Client: The target is the phage tail assembly chaperone TAC from Yoonia: MISNVEFELNGTVYTMRISTNAQVRYQRAAGETFLTGLAAIEKSPSDTERLRRLVWAALSHIDGLNEDAAGDIMDELGIEAAIGKLSEAVAVAYPKAAADASGNGAGPAKMAPAKQ

My starting binder is this antibody Fv: VH: EVQLVESGGSVVQPGRALRLSCAASGITFSNGVLYWVRQAPGKGLEWLGVIIAILNIIYYADSVKGRFTISRDNSKNTLYLQMNSLRIEDTAVYYCAKITYRRGKTVTKDMVWGQGTTVTVSS VL: QSVLTQPRSVSGSPGQSVTISCTGTSSDVGNFNLVSWYQQHPGKAPKFMIYDVSKRPSGVPDRFSGSKSGNTASLIISGLQAEDEADYYCSSNPYSSSAVFGGGTQLTVL

The predicted pose of the binder on its target:
């Protein structure tokens, strides 16, 4: 069972979940798999279009919530917190399958996420 | 049985480097949110870095940015803190920590901390 | 950059309630429901007590609760017990490069 990761904005409780349907909706919209999109963010953290679509997919079980609404939620929650909540939803959905794409190549720390 | 253990703390002179390790058992560093935190003697807590593991995003506190580097070795389930150009004010107990999750209809969060490793920077 | 202001100390008697405040700005407290609270006994690592303003980790008793109004978050400890004597820290958005702890509040149980 996919567990919900919650957050609250302006009195409304939202839930993120990385369900099979969320992944299918992402793939149809983006033309890549959900996991491919996650890996691509690791390499290009400033890719706002991909990030919004990933966040949208996690929220897409909510009736009437489209990509623009997901963008508004990211702005209100804060982009760093939206990334954090998405990461937690992924961790809960894939406790062992969430792979480290670049951790073993570590030298100096990765650059901070791109600022908008 | 879930445990984080920091190591590598020692007494060093200013300007030197030191690498701390945080080894995990019963829990993985490949996902979730991870932290390094320090506490100077008699002082409060200070976040040093926030690690969004699945996306490999690392945020550093301004006080250590450019001097400290966080890395992971997922094959060893170990988080590292490389500290360069150490200063007297870096004297502290250093903790690693990880958010953990309890599944259910709605996720409940908890946090696992190590016991800390002590770094003393003195001339 | 950001500062979370806590009282240096509070005290209470066993069985009573105390409130520990944590005041920041709209950008670290007011606009987000992401404040956390930590308990630390002397010589020990911190313990996660409250997250997302008001949620409790497993094993934290319900006499610990949290709330927020405007730019001030509050930790409320009811039914005060001797083991509650510790330092308490609030913290801002845990996902941000601007995350900070408050200065800490020493709770004394008289």
């Amino acid at each position: 069972m996919i567990s919900n990761v919650e957050f609250e904005l302006n009195g409304t409780v939202y839930t993120m979940r990385i369900s099979t349907n969320a992944q299918v909706r992402y793939q149809r919209a983006a033309g890549e798999t959900f996991l491919t999109g996650l890996a691509a963010i690791e390499k290009s953290p400033s890719d706002t279009e991909r990030l919004r679509r990933l966040v949208w997919a996690a929220l897409s079980h909510i009736d009437g919530l489209n990509e623009d609404a997901a963008g508004d939620i990211m702005d209100e929650l804060g982009i760093e917190a939206a990334i954090g909540k998405l990461s937690e939803a992924v961790a809960v959905a894939y406790p062992k399958a969430a792979a480290d794409a670049s951790g073993n190549g570590a030298g100096p720390a990765k650059m901070a996420p791109a600022k908008q | 049985e879930v445990q984080l253990v920091e190591s590598g703390g020692s007494v060093v002179q200013p300007g030197r480097a030191l690498r701390l390790s945080c080894a995990a058992s019963g829990i993985t560093f490949s996902n979730g949110v991870l932290y390094w935190v320090r506490q100077a003697p008699g002082k409060g807590l200070e976040w040093l870095g926030v690690i969004i593991a699945i996306l490999n995003i690392i945020y550093y506190a301004d006080s250590v940015k450019g001097r400290f580097t966080i890395s992971r070795d997922n094959s060893k389930n170990t988080l590292y803190l490389q500290m360069n150009s150490l200063r007297i004010e870096d004297t502290a107990v250093y903790y690693c920590a990880k958010i953990t999750y309890r599944r259910g209809k709605t996720v409940t969060k908890d946090m696992v901390w190590g016991q800390g490793t002590t770094v003393t920077v003195s001339s | 950059q950001s500062v979370l202001t806590q009282p240096r100390s509070v005290s209470g008697s066993p069985g009573q309630s105390v409130t520990i405040s944590c005041t920041g700005t709209s950008s670290d407290v007011g606009n987000f429901n992401l404040v956390s609270w930590y308990q630390q006994h002397p010589g020990k690592a911190p313990k996660f007590m409250i997250y997302d303003v008001s949620k409790r980790p497993s094993g934290v008793p319900d006499r610990f609760s949290g709330s927020k109004s405007g730019n001030t978050a509050s930790l409320i400890i009811s039914g005060l017990q001797a083991e509650d004597e510790a330092d308490y820290y609030c913290s801002s958005n845990p996902y941000s490069s601007s995350a900070v702890f408050g200065g800490g509040t020493q709770l004394t149980v008289l």

How does it sit?

Consultant: All the structures and binding changes here are computed predictions rather than experimental observations. Numbering runs sequentially along each chain.

Light-chain Y95 lies along a target helix, against A81, G84, K85 and E88, and hydrogen-bonds to E88. Heavy-chain Y101 covers target E88, A91 and V92, while heavy-chain I54 meets S87. Heavy-chain K105 and V107, in CDR-H3, pair their backbones with target N4. Salt bridges join heavy-chain K109 to target E88, and light-chain D52 and K55 to target K85 and E6, respectively. This is our template until a candidate outranks it.

Client: What happens with heavy-chain G32N plus light-chain K55Y and S96N?

Consultant: This candidate ranks far worse, and cannot be placed reliably on the target. Heavy-chain G32 sits close to target S87 and A91, where a side chain may be awkward. In the light chain, K55Y removes the charge paired with target E6, and S96N alters a hydrogen-bond partner of E80. Any of these could contribute.

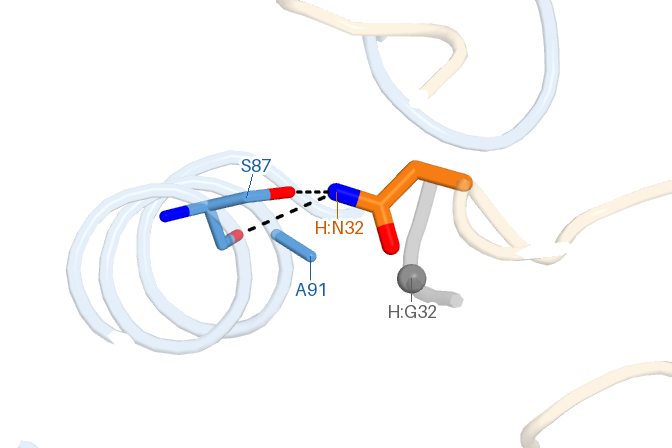
Heavy-chain G32N near target S87 and A91, with the old side chain gray, the new one orange and target residues blue. The close-ups each come from a single predicted structure, whose polar contacts are dashed; a bond that most other predictions lack is treated as absent in the text.

Client: And heavy-chain G104T with light-chain L34I?

Consultant: Predicted binding is far weaker, again without a dependable pose. Heavy-chain G104 hydrogen-bonds to target S3 through its backbone, perhaps in a shape that threonine resists. Light-chain L34 only grazes target A81 and K85, but its mutation may matter too.

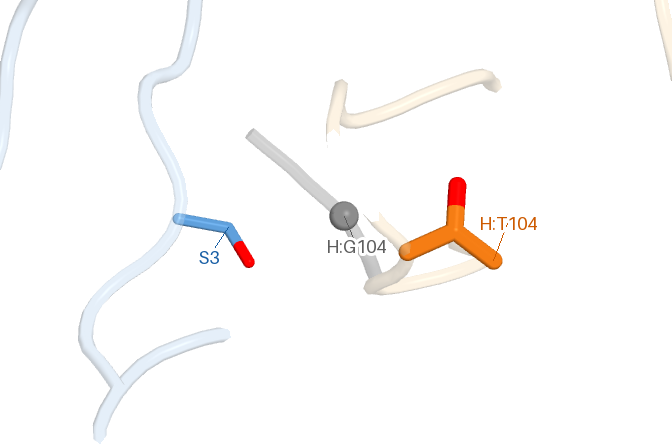
Heavy-chain G104T near target S3, with the candidate laid onto the template's pose.

Client: What about heavy-chain Y59H alone?

Consultant: It ranks better and becomes the template. Both rings rest against target E80 from CDR-H2, and the pose shifts. A smaller ring with hydrogen-bonding nitrogens may suit that acidic neighbour, although the similar contacts leave the gain largely unexplained.

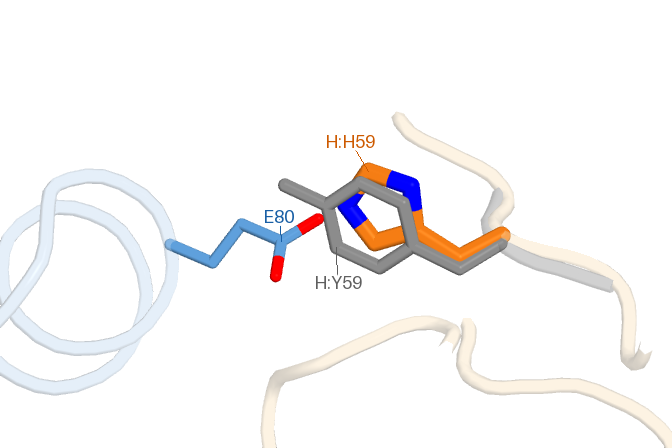
Heavy-chain Y59H beside target E80, with the old binder laid onto the new pose.

Client: How do heavy-chain V33F, K105P and V107N fare?

Consultant: Predicted affinity decreases sharply. Heavy-chain F33 reaches target G84 and S87 as well as E88, but the pose shifts and both backbone pairings with target N4 disappear. Proline has no backbone NH to donate, and heavy-chain N107 gives up valine's snug fit against target V5 and V92. Loosening CDR-H3 is a plausible cause, though no mutation is isolated.

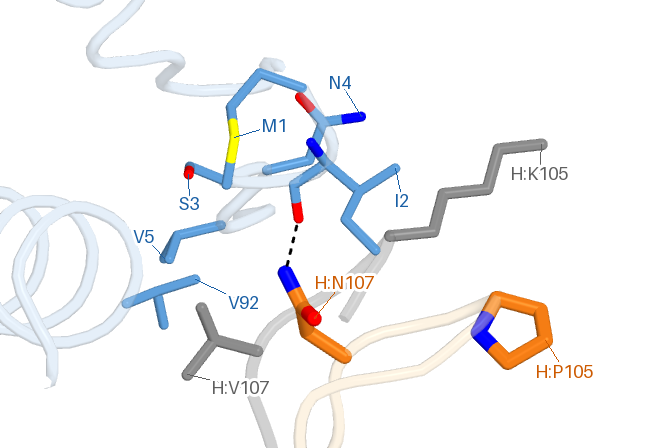
Heavy-chain V107N and K105P with target S3, N4, V5 and V92.

Client: What do light-chain F32K and S97N do?

Consultant: This candidate is predicted to bind better, so both join the template. Light-chain K32 keeps the contact with target L77 and adds a hydrogen bond to its backbone, which a phenyl ring cannot offer. As the pose shifts, light-chain N31 and N33 pair their backbones with target N10 and E8. Light-chain S97 only brushes target E80, and N97 has no lasting contact, so CDR-L1 seems the likelier source of the gain.

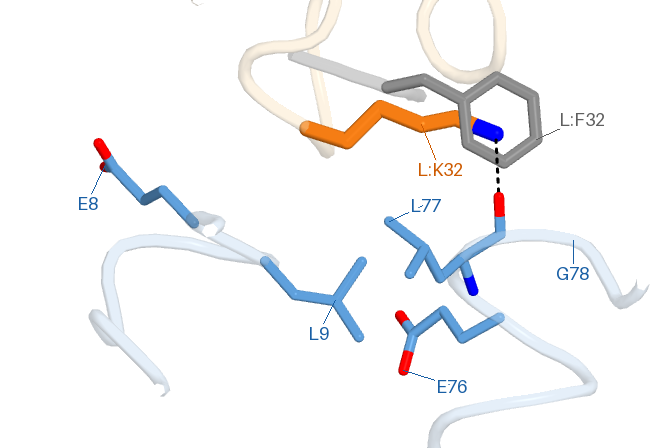
Light-chain F32K among target E8, L9, E76, L77 and G78.

Client: Suppose that lysine changes again, with light-chain K32L?

Consultant: It ranks worse. Leucine still touches target L77, but its side chain cannot make the hydrogen bond. The neighbouring pairings with target E8 and N10 also vanish, suggesting that lysine helps position CDR-L1 in this template.

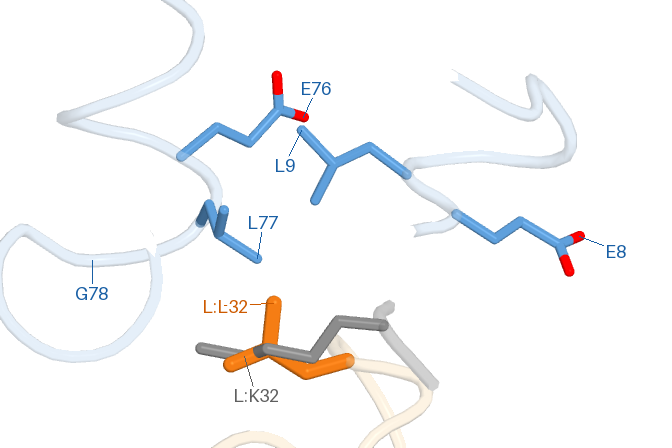
Light-chain K32L among target E8, L9, E76, L77 and G78.

Client: How about heavy-chain I57T and R103W with light-chain Y95H?

Consultant: This is expected to be a much weaker binder, and its placement is uncertain. In the template, heavy-chain I57 skims target I83, and heavy-chain R103 leans on V92. Light-chain Y95 has the broadest contact of the three, and histidine may be too short to reproduce it or the bond to target E88. The other mutations could share the blame.

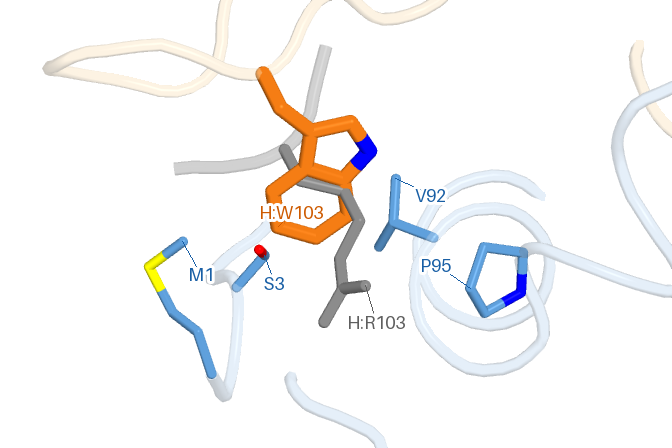
Heavy-chain R103W near target S3, V92 and P95, with the candidate laid onto the template's pose.

Client: And heavy-chain N56T with light-chain N31Y?

Consultant: The pair ranks far worse. Heavy-chain T56 turns a contact with target E42 into a hydrogen bond, while light-chain Y31 bonds to the backbone of target L77 instead of N10. The pose shifts, separating heavy-chain L55 from target L38 and breaking the pairing of heavy-chain K105 with N4. The new bonds apparently fail to repay those losses.

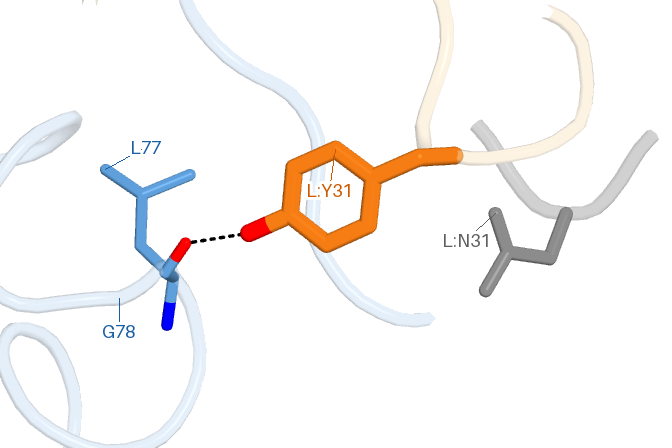
Light-chain N31Y by target L77 and G78, with the old binder laid onto the new pose.

Client: What comes of heavy-chain L55A and V107M with light-chain K32L?

Consultant: Predicted affinity increases, and all three enter the template. Locally, each gives something up. Heavy-chain A55 loses leucine's close fit against target L38 and I41. Heavy-chain M107 holds on to target S3 alone, and light-chain L32 touches L77 without a hydrogen bond.

However, the pose shifts, bringing heavy-chain T28 against target K96 and A97, and heavy-chain N31 against V90. The gain may come from this reseating. Since light-chain K32L alone ranks worse, its companions presumably offset or change its effect.

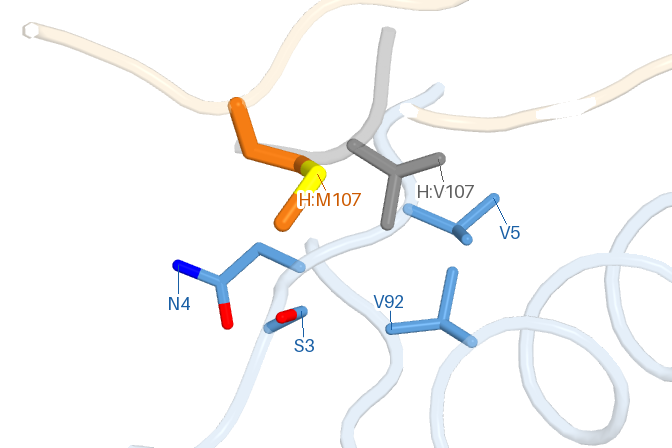
Heavy-chain V107M with target S3, N4, V5 and V92.

Client: What about heavy-chain V33Y and light-chain Y95H?

Consultant: Predicted binding is much weaker. Heavy-chain Y33 meets target G84 and E88 just as valine does, but light-chain H95 loses tyrosine's whole hold on the helix, including the E88 hydrogen bond. That looks like the main cost, although extra bulk at heavy-chain 33 might explain why heavy-chain I52 and I99 also lose contacts there.

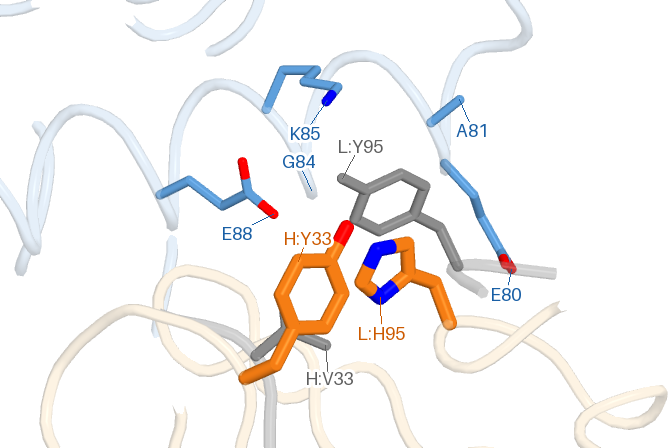
Light-chain Y95H and heavy-chain V33Y with target A81, G84, K85 and E88.

Client: And heavy-chain G32N by itself?

Consultant: It is predicted to bind worse. In this template, the glycine's backbone hydrogen-bonds to target S87. Asparagine loses that bonding and makes only glancing contact with S87 and A91. Having no side chain probably lets CDR-H1 approach the helix closely.

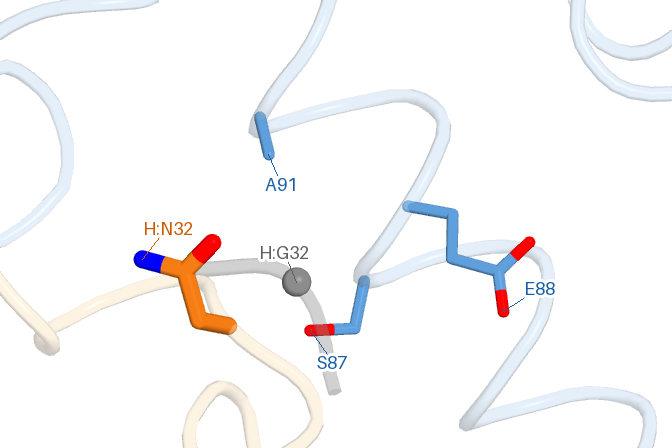
Heavy-chain G32N beside target S87, E88 and A91.

Client: How does heavy-chain I27F with light-chain L34F compare?

Consultant: It ranks far worse, and no trustworthy pose emerges. Heavy-chain I27 lightly touches target P95, as light-chain L34 does A81 and K85. Bulky rings might distort the loops, but such sparse contacts do not settle the cause.

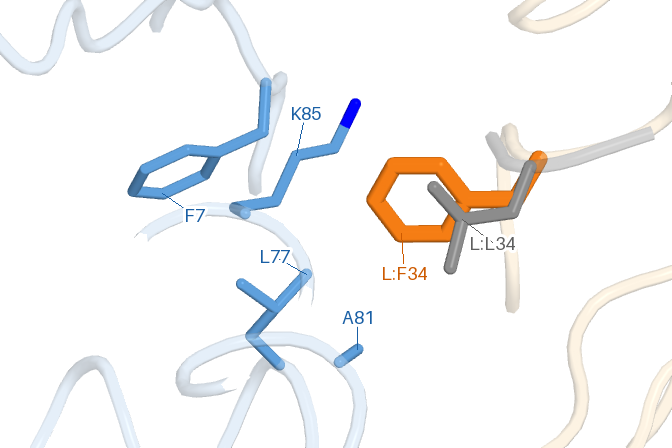
Light-chain L34F near target F7, L77, A81 and K85, with the candidate laid onto the template's pose.

Client: What of heavy-chain I54T and N56D with light-chain L32I?

Consultant: Predicted affinity decreases greatly, with the binding arrangement unresolved. In the template, heavy-chain I54 nestles among target I41, I83, L86, S87 and V90, a mostly hydrophobic patch that may suit threonine poorly. Heavy-chain N56D puts a negative charge near target E42, and light-chain L32I reshapes the side chain touching L77. Each is a possible cost.

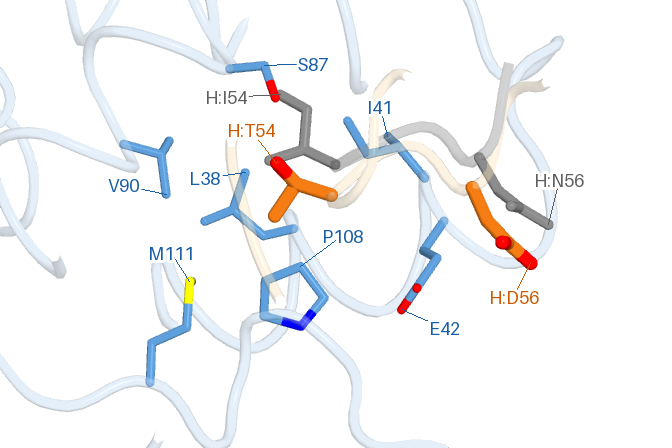
Heavy-chain I54T and N56D near target I41, E42, S87 and V90, with the candidate laid onto the template's pose.

Client: What does light-chain N93F do?

Consultant: It is expected to make a far weaker binder. Phenylalanine firms up asparagine's faint contact with target A81, but light-chain L32 leaves target L77 and heavy-chain I54 loses its backbone bond to E42. Accommodating the ring seems to disturb the wider interface.

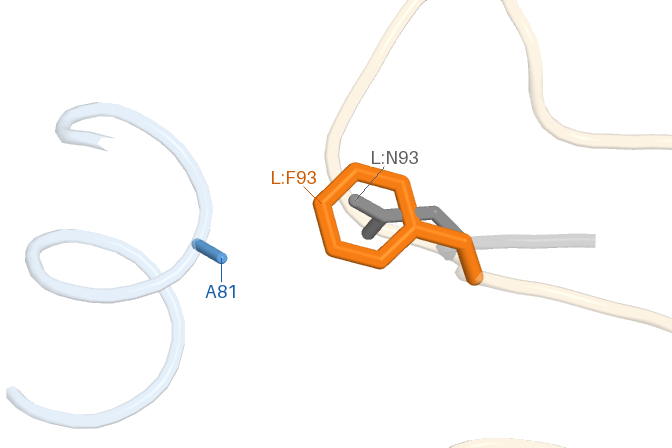
Light-chain N93F beside target A81.

Client: And heavy-chain I54T alone?

Consultant: This candidate ranks far worse, with no convincing placement. Threonine could in principle keep isoleucine's backbone bonds to target E42 and S87, but it is smaller and more polar. That points to hydrophobic filling against target I41, I83, L86 and V90 as the thing lost.

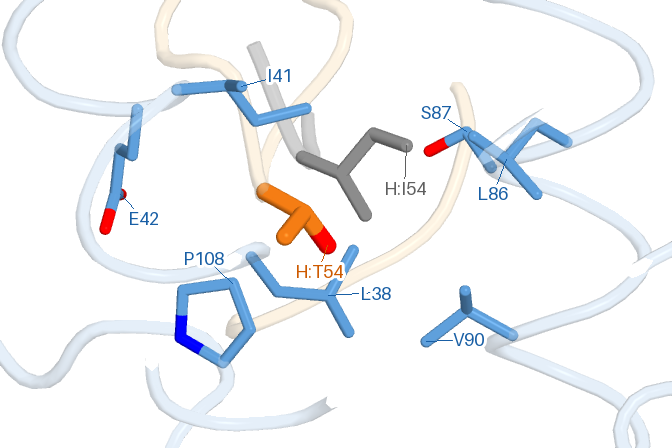
Heavy-chain I54T near target I41, L86, S87 and V90, with the candidate laid onto the template's pose.

Client: Which design is best overall?

Consultant: The template carrying heavy-chain L55A, Y59H and V107M with light-chain F32L and S97N. It ranks far better than the start, and its interface is predicted with confidence: VH: EVQLVESGGSVVQPGRALRLSCAASGITFSNGVLYWVRQAPGKGLEWLGVIIAIANIIHYADSVKGRFTISRDNSKNTLYLQMNSLRIEDTAVYYCAKITYRRGKTMTKDMVWGQGTTVTVSS VL: QSVLTQPRSVSGSPGQSVTISCTGTSSDVGNLNLVSWYQQHPGKAPKFMIYDVSKRPSGVPDRFSGSKSGNTASLIISGLQAEDEADYYCSSNPYSNSAVFGGGTQLTVL

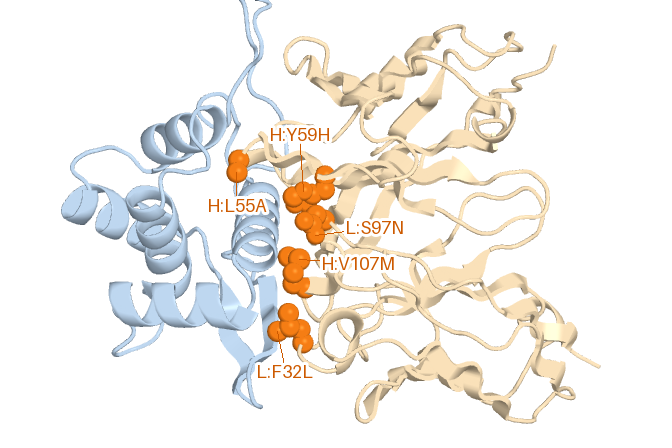
The whole final complex, with the target pale blue, the binder pale orange and side chains that differ from the start as orange spheres.

Client: So what does this target want from a binder?

Consultant: The predictions favor a close fit along the target helix from E80 to V92. Single mutations support hydrophobic isoleucine at heavy-chain 54, glycine at heavy-chain 32 beside target S87, and histidine at heavy-chain 59, which ends up hydrogen-bonded to E80. Tyrosine also appears preferred at light-chain 95, though that evidence comes from combined mutations.

Target E88 is a hub, hydrogen-bonded by light-chain Y95 and heavy-chain Y101 and salt-bridged by heavy-chain K109. Around it, the best model pairs opposite charges: heavy-chain R72 with target E42, light-chain D52 with K85, and light-chain K55 with E6.

The predictions disfavor a small polar residue at heavy-chain 54 and a bulky ring at light-chain 93. Every candidate that puts a ring at a previously nonaromatic position ranks far worse, though usually alongside other mutations. They favor side chains that let the whole interface settle, even at the cost of a local contact.